The target was a DUF3502 domain-containing protein from Lachnospiraceae.

Target sequence: MINMPPPVDTLVPGLAFEGEDAKIVTEGTLTIGGYVSQAQVQFIDGNLDIEKDWDAYIQKLKDMGVEEYIAAYQRGYDAYMAAAEAAGN

Starting binder sequence: DMIFIAVLSFIYEVVGPEEFPKVLRILIFNPRLYYLTVKIMKEKSPKKREKILEKMEKEAKKLSKKDRKVFERFIEKIKKYFQ

The two are predicted to dock like this:
């Protein structure tokens, strides 16, 4: 059994990432995904306050590379859509 | 860790590749919607799922117009996914 995060192609079947995008998505899933999951509990429990702690939450995500993470997924899905279109017509 | 991975798989199964990055971004930036998505993934009761969907619709009204339209499409596809 794998004790590490699964490779991106087993996580979201059908995606093919190129270059550094596979690394960005794999690493971001661990770091950003862990943070998002923990933070949402804290916002629900009231340990973080949406009005007071939102900007810090967003800045932390940016510091972790969330914009690059989302962009890498977008490139993977754009390539998937282009390949599917080419194969089908 | 494992919860986030399950959320990624759920989004993909529900909306497919075109909408996946759009929905993912909304969930990452909106913890209450993320929480409700985790809840509905795990909920086996159709009646309880309907209550969660109502809360998702209410929270989605707080989004920008563009993001709300994306998320409302996600909600509609969740309904079909569980039919």
């Amino acid at each position: 059994m794998i004790n590490m995060p699964p490779p991106v192609d087993t996580l979201v079947p059908g995606l093919a990432f190129e270059g550094e995008d596979a690394k960005i998505v794999t690493e971001g899933t661990l770091t950003i995904g862990g943070y998002v999951s923990q933070a949402q509990v804290q916002f629900i429990d009231g340990n973080l306050d949406i009005e007071k702690d939102w900007d810090a939450y967003i800045q932390k995500l940016k510091d972790m590379g969330v914009e690059e993470y989302i962009a890498a997924y977008q490139r993977g899905y754009d390539a998937y859509m282009a390949a599917a279109e080419a194969a089908g017509n | 860790d494992m919860i986030f991975i399950a959320v990624l798989s759920f989004i993909y199964e529900v909306v497919g590749p075109e909408e996946f990055p759009k929905v993912l971004r909304i969930l990452i930036f909106n913890p209450r919607l993320y929480y409700l998505t985790v809840k509905i993934m795990k909920e086996k009761s159709p009646k309880k799922r309907e209550k969660i969907l109502e809360k998702m619709e209410k929270e989605a009204k707080k989004l920008s117009k563009k993001d709300r339209k994306v998320f409302e499409r996600f909600i509609e596809k969740i309904k079909k996914y569980f039919q």

All structures and binding effects described here were computed, not measured.

In trial 1, the binder with p.Phe4Asn was predicted to fall far short of the starting design. Phe4, in the binder's first helix, had packed against target Thr29, Gly33, Val36 and Tyr69, whereas the variant could not be placed reliably. A small polar amide probably could not replace the ring on this largely nonpolar patch.

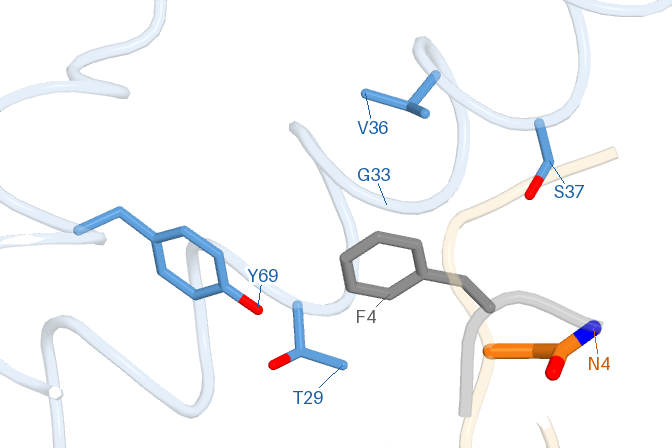
The p.Phe4Asn edit, overlaid on the earlier pose near target Thr29, Val36 and Tyr69, with the old side chain gray, the new one orange and target residues blue. Only one of the repeated predictions is pictured each time, with dashes for its possible hydrogen bonds; the description keeps to bonds found in a majority of the models.

In trial 2, p.Asp1Glu left predicted binding about the same and was not kept. The binder's terminal Asp1 had no steady partner, and the longer glutamate only grazed target Leu30, Gly34 and Ser37.

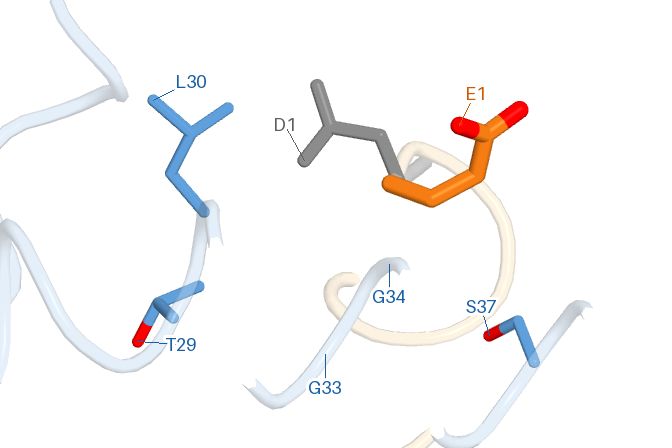
The p.Asp1Glu edit near target Leu30, Gly34 and Ser37.

Under p.Asp1Leu and p.Pro31Ile in trial 3, the modelled interaction was disfavoured. Leu1 reached target Leu30, while Ile31, in the third helix, kept proline's contacts with target Gln40 and Phe43 but lost Tyr57. Nearby binder Ile28 and Phe29 also lost some packing, suggesting a poorer fit around position 31.

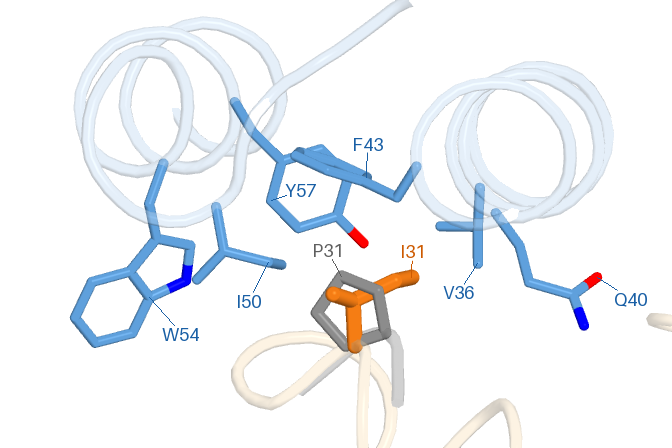
The p.Pro31Ile edit near target Gln40, Phe43 and Tyr57.

In trial 4, the binder with p.Pro21Phe and p.Phe29Leu was predicted to greatly underperform the current lead, still the starting design. In the second helix, Pro21 had rested against target Tyr73, Gln74 and Tyr77, and Phe29 against target Ile58, Leu61 and Val66. No dependable pose emerged; crowding at position 21 or reduced coverage at 29 could have been responsible.

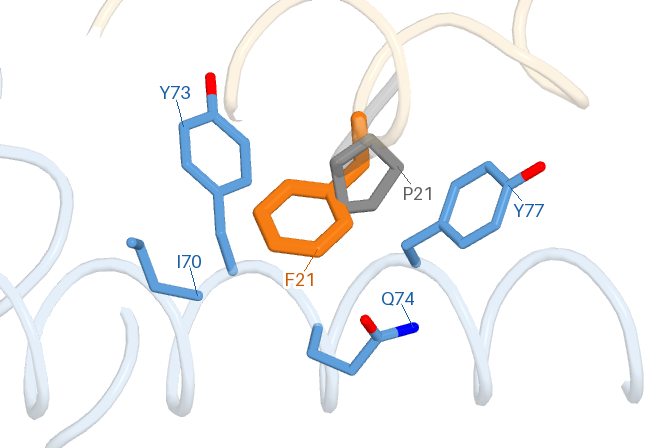
The p.Pro21Phe edit near target Tyr73, Gln74 and Tyr77.

With p.Phe20Val in trial 5, the binder was expected to bind much like the current lead, which was retained. This second-helix position exchanged target Val12 and Tyr73 for Tyr77, and binder Tyr12 lost its hydrogen bond to the target Pro13 backbone. New packing between binder Leu8 and target Tyr73 may have compensated.

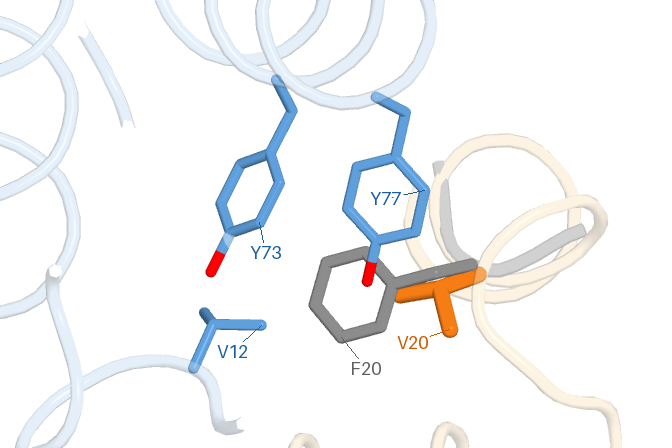
The p.Phe20Val edit near target Val12, Tyr73 and Tyr77.

Under p.Pro31Leu and p.Tyr34Thr in trial 6, computed binding was strongly disfavoured. Binder Pro31 had contacted target Gln40, Phe43 and Tyr57, while binder Tyr34 had covered target Val36, Ser37 and Gln40 and hydrogen-bonded to Ser37. The variant's placement was uncertain, plausibly through loss of the compact proline, the broad aromatic ring or both.

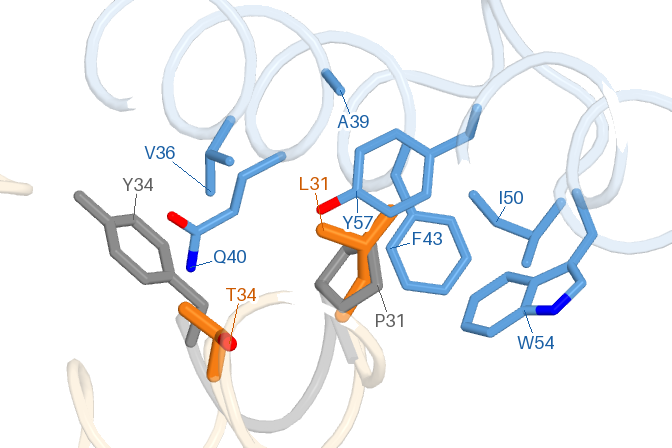
The p.Pro31Leu and p.Tyr34Thr edits near target Val36, Gln40, Phe43 and Tyr57.

In trial 7, the binder with p.Phe20Trp and p.Arg25His was predicted to trail the current lead by a wide margin. Phe20 had touched target Val12 and Tyr73, and Arg25, further along the second helix, target Ile70. Tryptophan may have been too bulky, but without a reliable pose the cause remained unresolved.

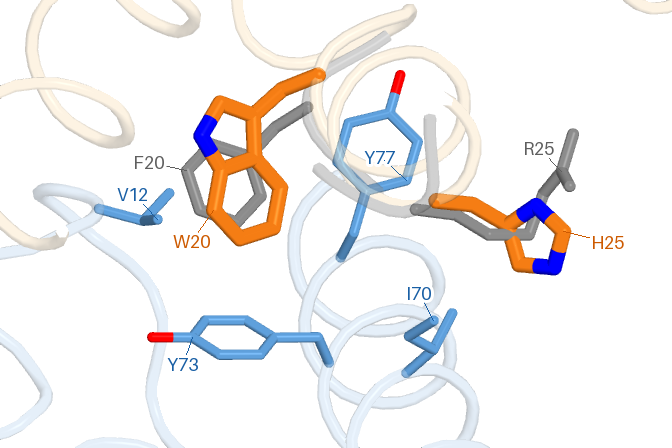
The p.Phe20Trp and p.Arg25His edits near target Val12, Ile70 and Tyr73.

In trial 8, p.Phe29Tyr gave tighter predicted binding and was carried forward. Tyr29 preserved the ring's packing against target Ile58, Leu61 and Val66, and added target Ile70 and a backbone hydrogen bond to target Trp54. Elsewhere, binder Phe20 gained target Leu15, and binder Tyr12 moved its hydrogen bond from the backbone of target Pro13 to that of Gly14. The gain may have reflected better overall seating, since no bond to the new hydroxyl was seen.

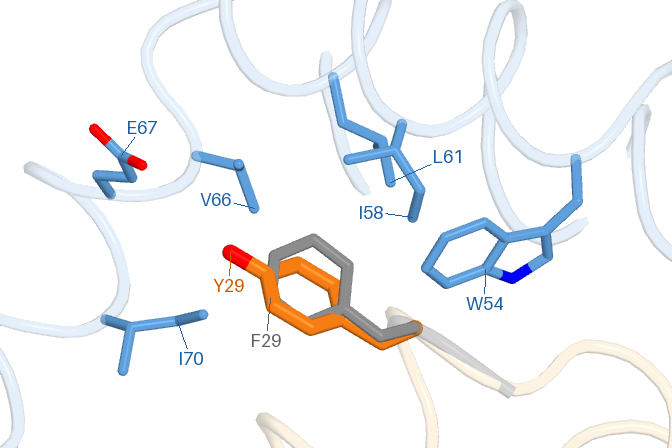
The p.Phe29Tyr edit near target Trp54, Ile58, Leu61, Val66 and Ile70.

Under p.Asp1Ser and p.Tyr35His in trial 9, the modelled interaction was favoured, and both edits entered the current lead. Ser1 hydrogen-bonded to target Ser37, where aspartate had made only glancing contacts nearby. His35, in the third helix, kept tyrosine's contact with target Ile44 and added packing and a hydrogen bond to target Gln40, which binder Pro31 released. Either new polar pairing could have supplied the benefit.

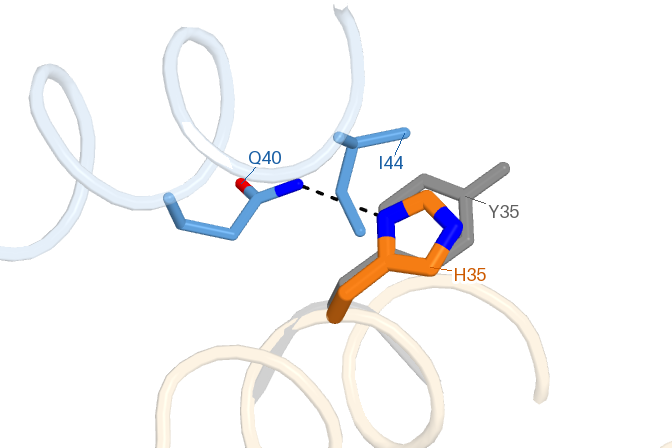
The p.Tyr35His edit near target Gln40 and Ile44.

In trial 10, the binder with p.Pro17Phe and p.Pro31Val was predicted to bind far less well than the current lead. Binder loop residue Pro17 had lain against target Gly14 and Tyr77, and Pro31 against target Phe43, Ile50 and Tyr57. No convincing complex was obtained, perhaps because one or both prolines had set the backbone shape as well as making contacts.

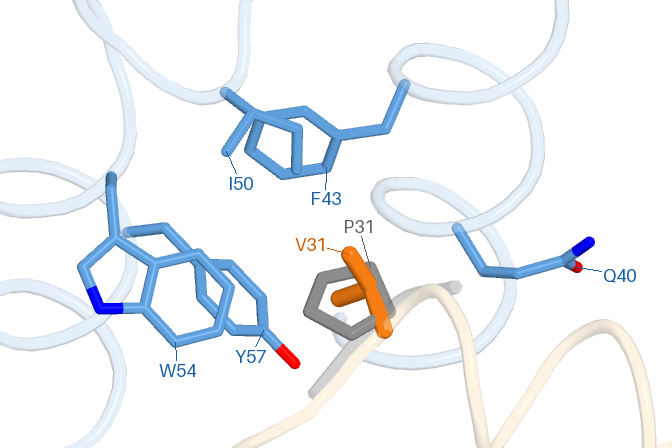
The p.Pro31Val edit near target Phe43, Ile50 and Tyr57.

With p.Ile3Glu and p.Arg32Tyr in trial 11, the binder was expected to bind more tightly and became the current lead. In the first helix, Glu3 hydrogen-bonded to target Ser37, which isoleucine had only brushed. In the third, Tyr32 packed against target Ile44, whereas arginine had met Ile50. A carboxylate suits a serine hydroxyl and a ring suits an aliphatic surface, but their contributions were not separated.

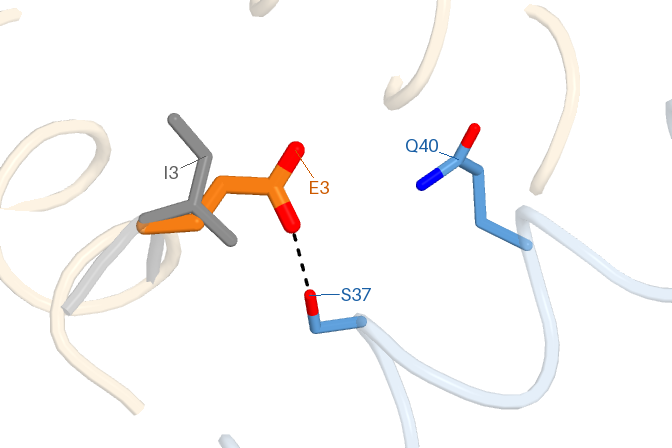
The p.Ile3Glu edit near target Ser37 and Gln40.

Under p.Pro17Ala and p.Tyr29Phe in trial 12, computed binding was essentially unaffected, and neither edit was kept. Ala17 still met target Gly14 and Tyr77, and Phe29 retained all of tyrosine's contacts, including the backbone bond to target Trp54. The hydroxyl thus appeared dispensable in this background, leaving its earlier advantage incompletely explained.

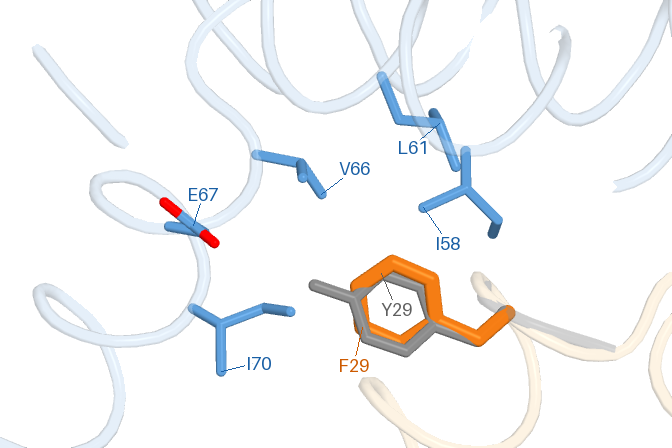
The p.Tyr29Phe edit near target Ile58, Leu61, Val66 and Ile70.

In trial 13, the binder with p.Phe4Val and p.His35Leu was predicted to fall well below the current lead. The edits removed the ring lying against target Thr29, Gly33, Val36 and Tyr69 and the imidazole paired with target Gln40, and no trustworthy pose remained. This resembled trial 1, although Leu35 may also have contributed.

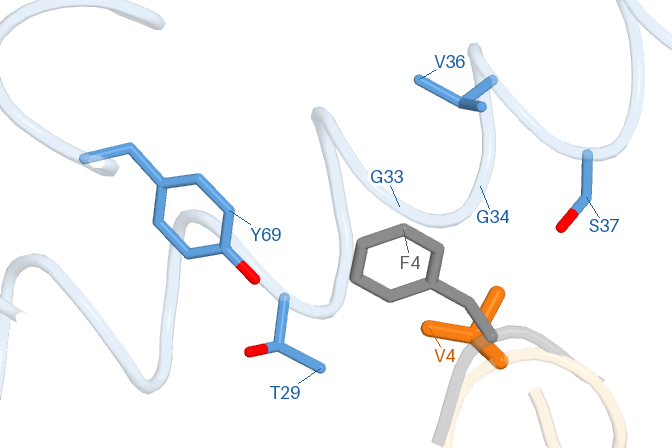
The p.Phe4Val edit near target Thr29, Gly33, Val36 and Tyr69.

In trial 14, p.Phe20Trp with p.Tyr29Met gave much looser predicted binding. Trp20 kept target Tyr73 but lost Val12 and Leu15, while Met29 retained only target Ile58. Binder Ile5 also lost its packing, and binder Tyr12 its hydrogen bond. An oversized ring at 20, a flexible chain at 29 or both may have unseated the binder.

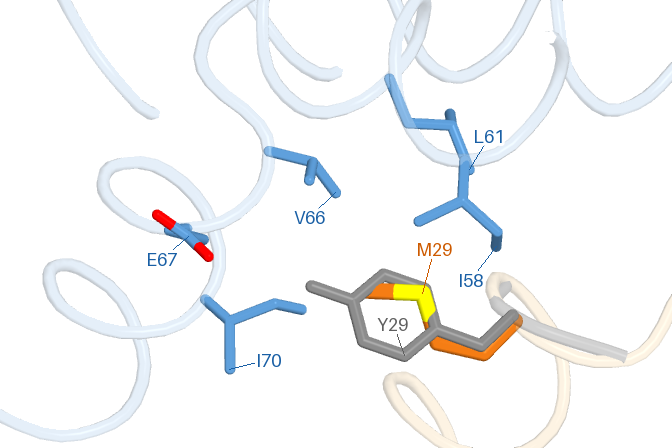
The p.Tyr29Met edit near target Ile58, Leu61, Val66 and Ile70.

Under p.Tyr29Leu and p.Tyr34Leu in trial 15, the modelled interaction was heavily disfavoured. Leu29 merely skimmed target Trp54, Ile58 and Leu61, and Leu34 held target Gln40 but lost Val36 and Ser37. Binder Glu3 lost its hydrogen bond and binder Phe4 part of its packing. Hydrophobicity alone apparently could not replace at least one of these flat rings.

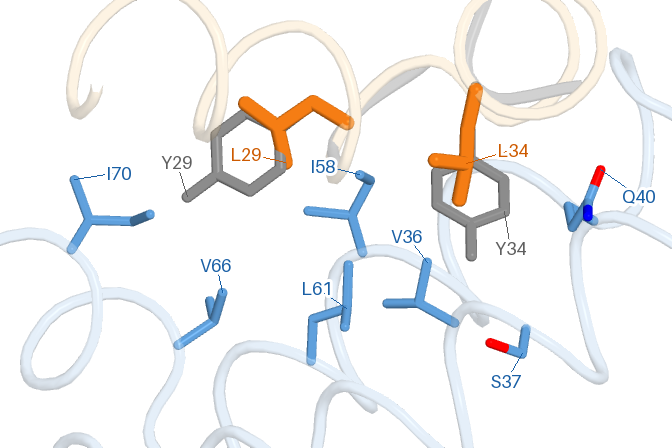
The p.Tyr29Leu and p.Tyr34Leu edits near target Val36, Gln40, Ile58 and Leu61.

In trial 16, the binder with p.Arg25Ile was predicted to roughly match the current lead and was not adopted. Isoleucine rested on target Ile70 as arginine had, with mixed gains and losses elsewhere. This suggested that arginine's charge was not needed there.

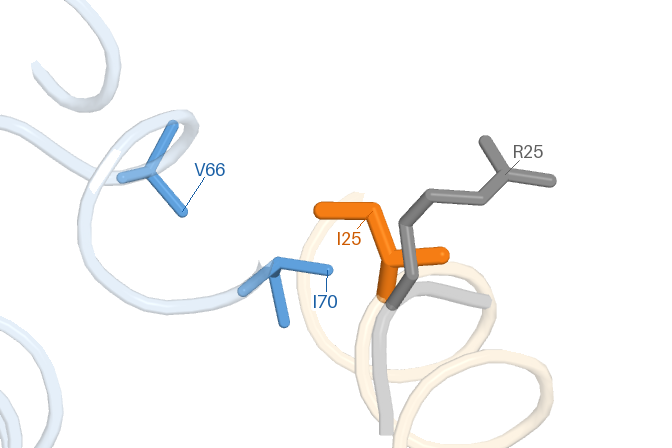
The p.Arg25Ile edit near target Val66 and Ile70.

With p.Ile5Ala and p.Glu18Gln in trial 17, expected binding was about the same, and the current lead stood. First-helix Ile5 had packed against target Pro6 and Leu11, whereas alanine scarcely reached Leu11. Binder loop position 18 traded target Tyr77 for a faint contact with Met81. New packing of binder Pro17 against target Tyr80 and Met81 may have helped offset these losses.

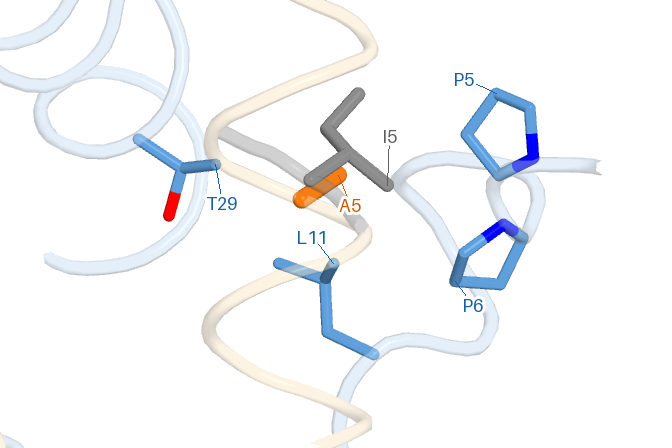
The p.Ile5Ala edit near target Pro6 and Leu11.

Under p.Leu8Glu and p.Arg25Phe in trial 18, computed binding was disfavoured. In the first helix, Glu8 replaced leucine's packing against target Thr29 with hydrogen bonds to target Tyr69 and Tyr73, while Phe25 kept target Ile70 and added Tyr73. The cost of burying a charge, or lost contacts with target Leu11 and Gly14, may have outweighed these additions.

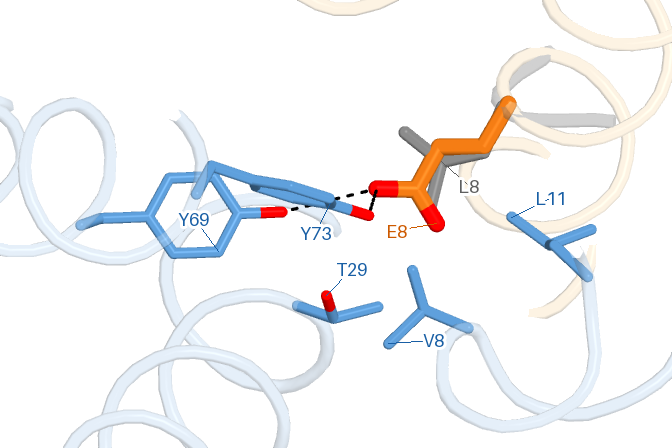
The p.Leu8Glu edit near target Thr29, Tyr69 and Tyr73.

The best design was that of trial 11, carrying p.Asp1Ser, p.Ile3Glu, p.Phe29Tyr, p.Arg32Tyr and p.Tyr35His. It was predicted to bind far better than the starting design, with a confidently modelled interface.

Final binder sequence: SMEFIAVLSFIYEVVGPEEFPKVLRILIYNPYLYHLTVKIMKEKSPKKREKILEKMEKEAKKLSKKDRKVFERFIEKIKKYFQ

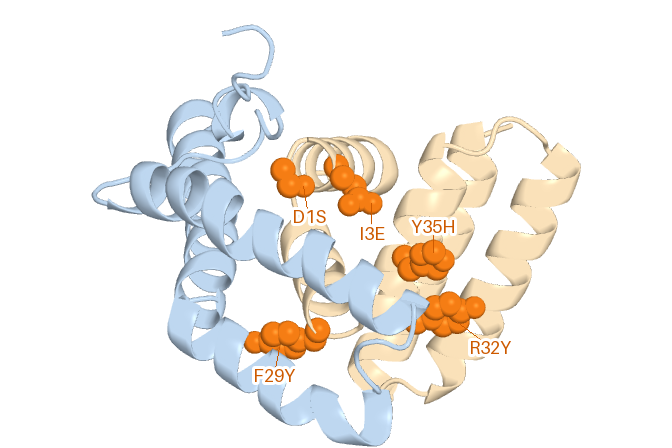
The final complex, with the target pale blue, the binder pale orange and side chains that differ from the start as orange spheres.

Overall, the predictions favoured aromatic rings on the target's nonpolar patches: binder Phe4 against target Val36 and Tyr69, tyrosine or phenylalanine at binder 29 against target Ile58, Leu61, Val66 and Ile70, and probably binder Tyr34 against target Val36 and Gln40. Binder Pro31, beside target Phe43 and Tyr57, and the unedited binder Tyr12, Leu24 and Ile28 also carried the interface. Hydrogen-bonding partners for target Ser37 and Gln40, finally binder Glu3 and His35, accompanied predicted gains, as did binder Tyr32 against target Ile44. The binder tolerated alanine at 5 and 17, valine at 20 and isoleucine at 25. The predictions argued against small side chains at binder 4 and, on evidence from paired edits only, against replacing Pro31, removing the rings at 29 or 34, or introducing phenylalanine at 17 or 21, tryptophan at 20 or glutamate at 8.